The starting design was an 89-residue minibinder directed at an HNH endonuclease from Bacillus.

Target sequence: MDQETEDAFLNLQLKKKEQWYCDFCGEIIESDKEGMFQWDSDLDLKAINFRIVHHKTVKQCHPKNNERHLSDGHLHWYTGSEGLSDLLTFKHKYKLDLLEFDEIIRRLHVDYYEEARKYFAISRNNGDEHDVYEIGDYSQAALKSIIRKYGKKVW

Starting binder sequence: MKEKILMLLISGGHGLFIFESEDGKYYVYLAEDKEKKEIPKELADEVIDLVDDLDNKKDYEPTPREFEKVQDEAFKKLIDYLGIKPEEQ

All structures and outcomes described here were computed, and none was measured experimentally.

The binder engaged two main patches. On its sheet side, Leu8, Phe17, Phe19, Tyr29 and Ala31 gathered around target Leu43 and Leu45, two loop residues, while Lys34 paired with target Asp44. Nearby, Ile5 touched target His69 and Ile10 touched target Tyr94. At the second patch, a binder loop and the second helix met target His76 and Trp77 through Glu61, Pro62, Pro64 and Phe67, and Arg65 paired with target Asp86.

## Trial 1

Leu8→Gln/Glu61→Pro/Phe67→Met changed binder residues that touched target Leu45, His76 and Trp77, respectively. Judged against the starting design, the mutations diminished predicted binding. No reliable pose emerged, so contacts could not explain the decline or assign it to one mutation.

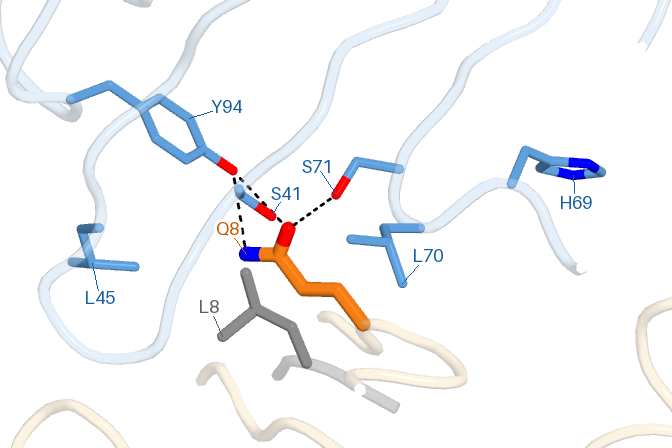
Leu8→Gln near target Leu45 and His69, with the old side chain gray, the new one orange and target residues blue. The close-ups each come from a single predicted structure, whose polar contacts are dashed; the text goes by what most predictions agree on, which may be fewer bonds.

## Trial 2

Phe17→Met/Tyr29→Trp/Glu61→Val replaced two aromatics lying against target Leu43 and a glutamate hydrogen-bonded to target His76. This binder was predicted to bind more weakly than the current lead, still the starting design. Its placement was uncertain, possibly because both patches had been disturbed at once.

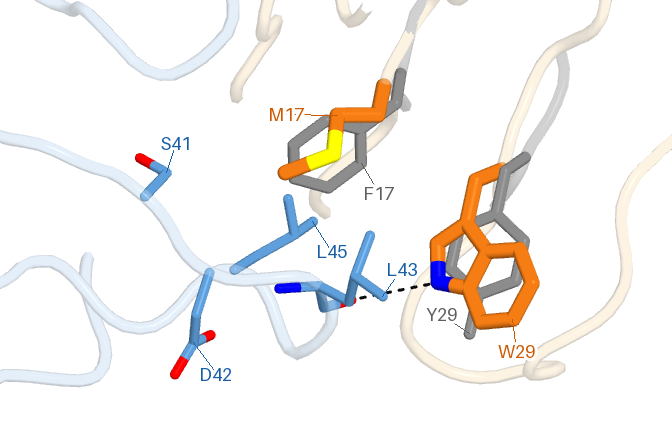
Phe17→Met/Tyr29→Trp near target Asp42, Leu43 and Leu45.

## Trial 3

Pro62→Glu altered a loop residue whose backbone hydrogen-bonded to target Trp77. Once it was introduced, the modelled interaction persisted at about the same strength, and the mutation was not kept. The backbone bond survived, suggesting that it did not require proline. Binder Asp55 and Glu68 gained salt bridges to target Lys56 and Lys93, and the Tyr60 backbone replaced Glu61 as the partner of target His76, without net benefit.

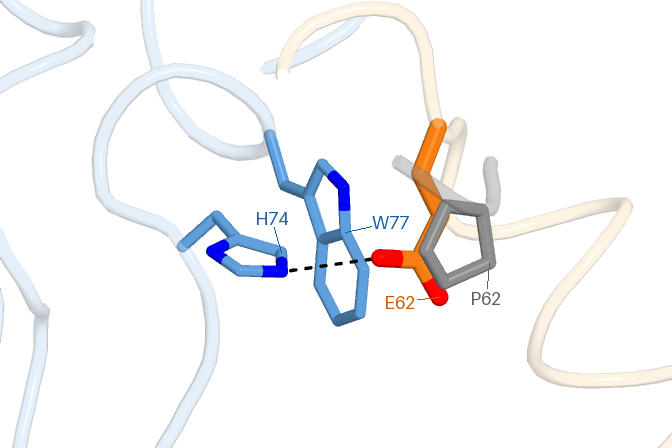
Pro62→Glu beside target His74 and Trp77.

## Trial 4

In Leu8→Phe/Phe17→His/Lys34→Arg, the original leucine and phenylalanine both contacted target Leu45, and the lysine paired with target Asp44. Relative to the current lead, the set reduced predicted binding. The complex could not be modelled with confidence. A smaller, more polar ring at position 17 may have suited the target leucines poorly, although this was not tested alone.

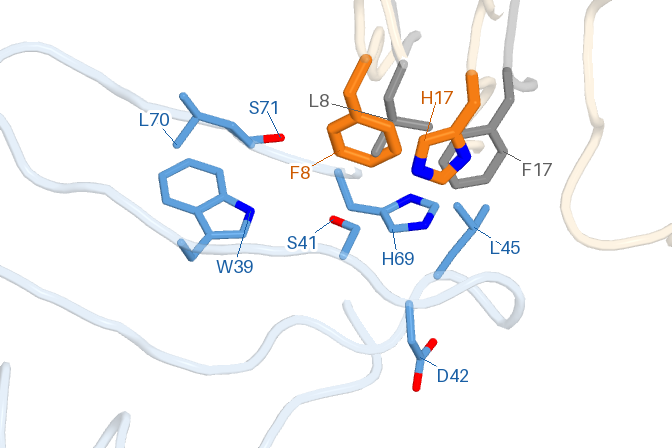
Leu8→Phe/Phe17→His near target Asp42, Leu45 and His69.

## Trial 5

Ile5→Met/Ala31→Arg/Lys34→Arg changed the partners of target His69, Leu45 and Asp44, respectively. This variant was expected to bind less tightly than the current lead. It yielded no dependable pose, leaving the cause open; a long, charged side chain beside target Leu45 was one possibility.

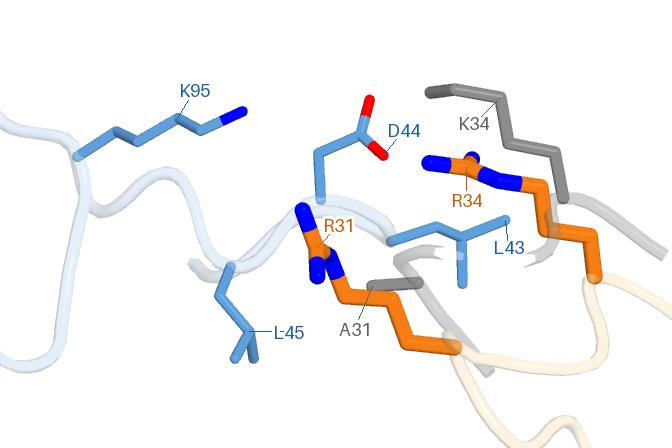
Ala31→Arg/Lys34→Arg near target Leu43, Asp44 and Leu45.

## Trial 6

Pro64→Leu replaced a residue of the second helix that rested on target Trp77. With this mutation, the predicted interaction strengthened, and the variant became the current lead. Leu64 retained the tryptophan contact and also reached target Asp86, probably because its branched side chain covered more surface. Binder Glu68 gained a salt bridge to target Lys93, though the same bridge had accompanied no gain in trial 3.

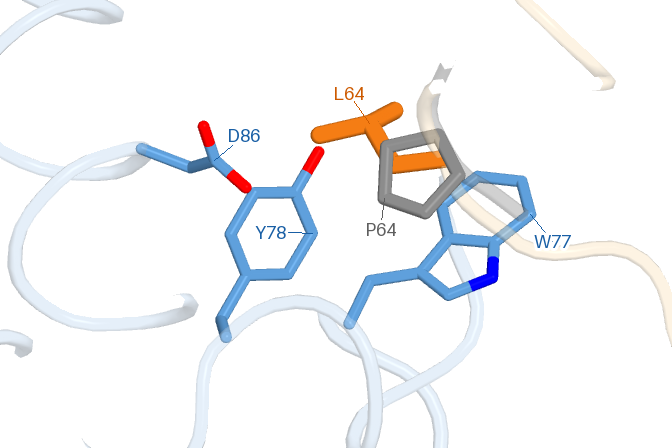
Pro64→Leu beside target Trp77, Tyr78 and Asp86.

## Trial 7

Met7→Lys/Ala31→Pro/Glu61→Pro changed a methionine that grazed target His69, an alanine against target Leu45 and the glutamate bonded to target His76. Compared with the current lead, the mutations conferred essentially no change in predicted binding and were not retained. Lys7 remained peripheral, and Pro31 kept the leucine contact. Pro61 lacked the hydrogen bond but lay against target His74 and His76, which may have compensated.

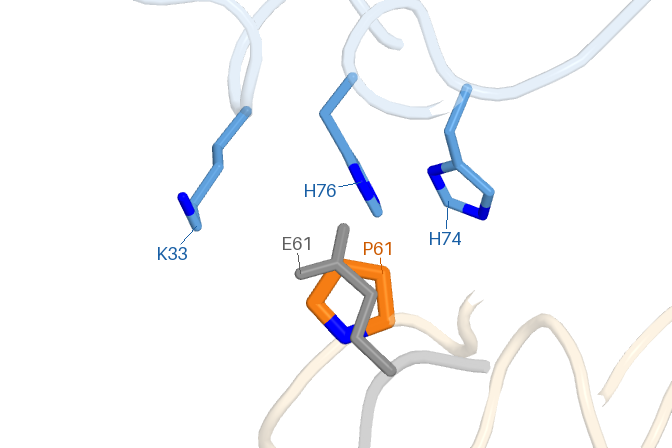
Glu61→Pro near target Lys33, His74 and His76.

## Trial 8

Phe67→Tyr added a hydroxyl to a ring that leaned on target Trp77. This binder was predicted to bind about as strongly as the current lead, which stayed in place. Tyr67 made the same contact, and its hydroxyl apparently found no partner on the target.

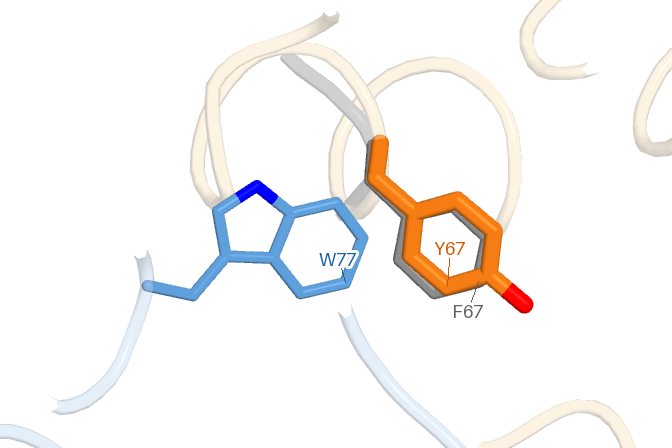
Phe67→Tyr beside target Trp77.

## Trial 9

Ile10→Arg/His14→Asn/Ala31→Pro replaced an isoleucine against target Tyr94, a histidine that only brushed target Leu45 and the alanine resting on that leucine. Once these were introduced, the computed interaction strengthened, and all three were carried forward.

Arg10 kept the contact with target Tyr94, lay along target Leu45 and hydrogen-bonded to its backbone. Asn14 and Pro31 behaved much like their predecessors. Elsewhere, Glu61 reached target His74, while Leu8 left target Leu45 and Glu68 lost its salt bridge. Arginine, with a nonpolar stem and a hydrogen-bonding tip, offered a plausible explanation, but its contribution was not isolated.

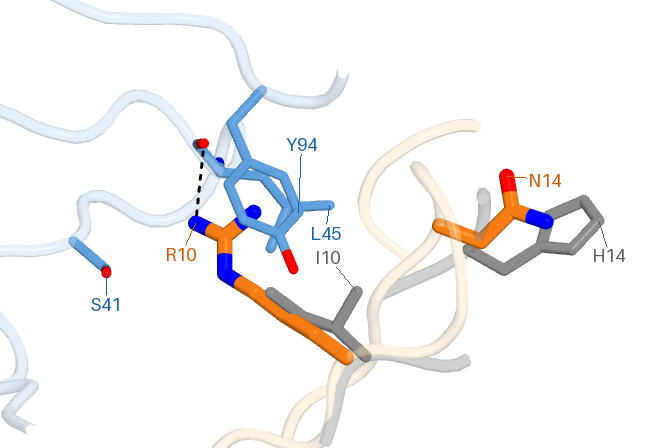
Ile10→Arg/His14→Asn near target Ser41, Leu45 and Tyr94.

## Trial 10

Phe67→Leu exchanged the ring against target Trp77 for an aliphatic side chain. Judged against the current lead, it left predicted binding about the same and was not adopted. Leu67 still touched the tryptophan, and Leu64 additionally reached target Tyr78. Position 67 therefore seemed not to need an aromatic ring.

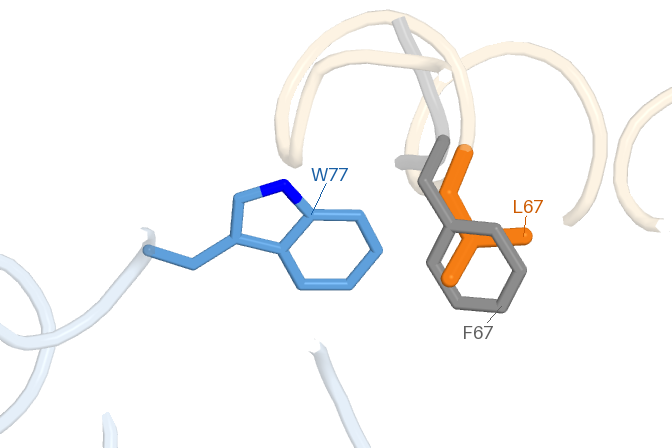
Phe67→Leu beside target Trp77.

## Trial 11

Phe17→Trp/Pro31→Ile/Arg65→Tyr altered both patches. Phe17 had covered target Leu43 and Leu45, Pro31 had touched target Leu45, and Arg65 had formed salt bridges with target Glu82 and Asp86. This binder was predicted to bind far more weakly than the current lead.

Tyr65 made no stable target contact. Trp17 gained target Ser41, Asp42 and His69 but left Leu45, while Ile31 touched target Asp44 and Leu45. The lost charge pairing and rearranged packing probably outweighed the new contacts, although their effects could not be separated.

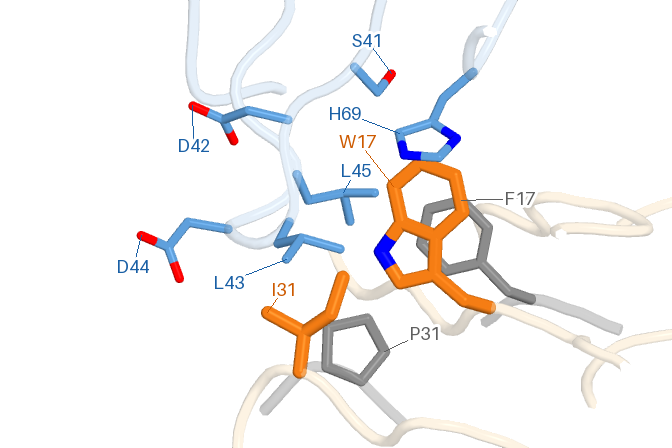
Phe17→Trp/Pro31→Ile near target Ser41 through Leu45 and His69.

## Trial 12

Asp55→Tyr/Lys57→Asn/Phe67→Tyr changed two residues without persistent target contacts, together with the ring on target Trp77. With these mutations in place, the modelled interaction grew stronger, and the variant became the current lead.

From the first helix, Tyr55 settled against target His74 and Trp77 and hydrogen-bonded to both the backbone and side chain of target Asp72. Asn57 made no lasting contact, Tyr67 stayed on the tryptophan, and Leu64 reached target Tyr78. Because Phe67→Tyr alone had been neutral in an earlier lead, the ring and hydroxyl of Tyr55 were a likely source of the gain, though Asp55→Tyr was never tested singly.

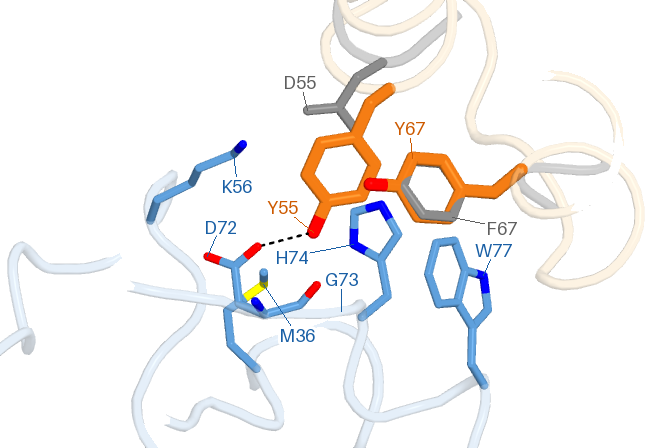
Asp55→Tyr/Phe67→Tyr near target Asp72, His74 and Trp77.

## Trial 13

Glu88→Lys reversed a charge near the binder's C terminus, at a residue with no stable target contact. Relative to the current lead, it made no appreciable difference to predicted binding and was dropped. Lys88 also found no partner, presumably being too distant.

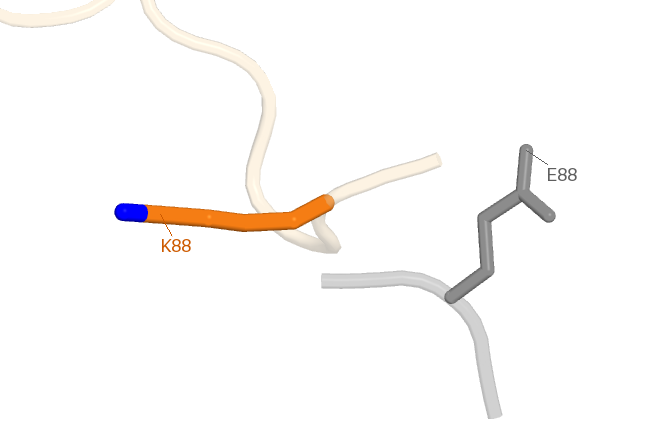
Glu88→Lys, with the old binder overlaid on the new pose and no target residue close enough to draw.

## Trial 14

Leu9→Ile changed a first-strand residue that did not consistently touch the target. This binder was expected to bind about as well as the current lead, which was retained. Ile9 likewise stayed out of the interface, consistent with a tolerated conservative exchange.

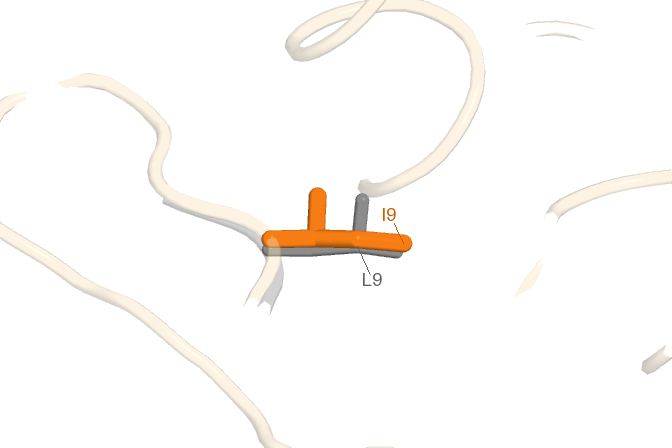
Leu9→Ile, with no target residue near enough to show.

## Trial 15

Leu8→Gln/Glu61→Ile/Glu68→Phe replaced a leucine now against target His69, a glutamate hydrogen-bonded to target His74 and His76, and another that skimmed target Lys93. Once these were introduced, the predicted interaction weakened greatly.

Gln8 hydrogen-bonded to target Ser41 and Ser71 and touched target Leu45. Ile61 kept only packing against target His74, and Phe68 had no regular partner. Losing the histidine bonds and burying a polar amide may both have been costly. However, Pro61 had been tolerated without a hydrogen bond in trial 7, so that loss alone was an uncertain explanation.

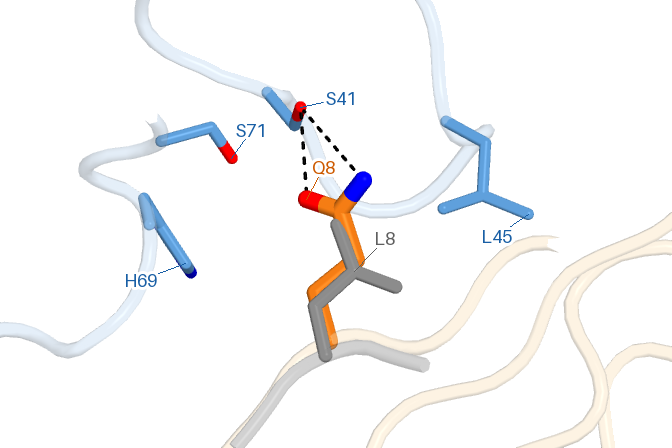
Leu8→Gln among target Ser41, Leu45, His69 and Ser71.

## Final design and target preferences

The best design came from trial 12 and carried Ile10→Arg/His14→Asn/Ala31→Pro/Asp55→Tyr/Lys57→Asn/Pro64→Leu/Phe67→Tyr. Its interface was modelled confidently, and its predicted binding was far better than that of the starting design.

Final binder sequence: MKEKILMLLRSGGNGLFIFESEDGKYYVYLPEDKEKKEIPKELADEVIDLVDDLYNNKDYEPTLREYEKVQDEAFKKLIDYLGIKPEEQ

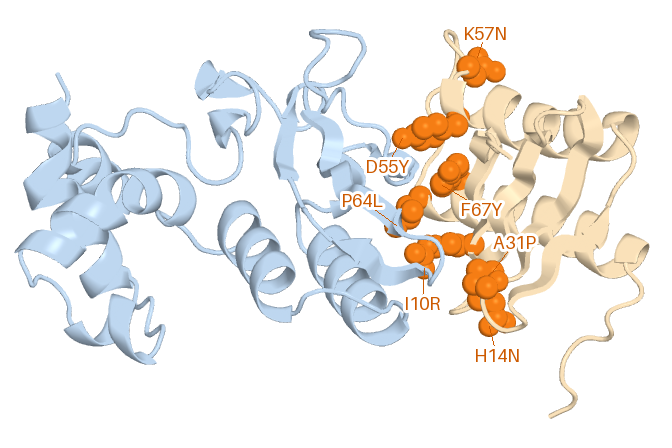
The final complex, with the target pale blue, the binder pale orange and side chains that differ from the start as orange spheres.

The predictions favored a binder that surrounded target Trp77 with nonpolar surface. Leucine at binder position 64 was the only gain shown by a single mutation, while position 67 accepted phenylalanine, tyrosine or leucine. In the best model, Tyr55 extended this patch to target Asp72, Glu61 bonded to target His74 and His76, and Arg65 complemented target Glu82 and Asp86.

Around target Leu43 and Leu45, the favored arrangement combined packing by binder Phe17, Tyr29 and Pro31 with a hydrogen bond from Arg10 to the target backbone. Lys34 paired with target Asp44, and nonpolar Ile5 and Leu8 covered target His69.

Every combination that replaced binder Leu8, Phe17, Lys34 or Arg65 was predicted to bind worse, which argued against changing them, although none was tested alone. Mutations away from the interface, at binder positions 9 and 88, offered no predicted benefit.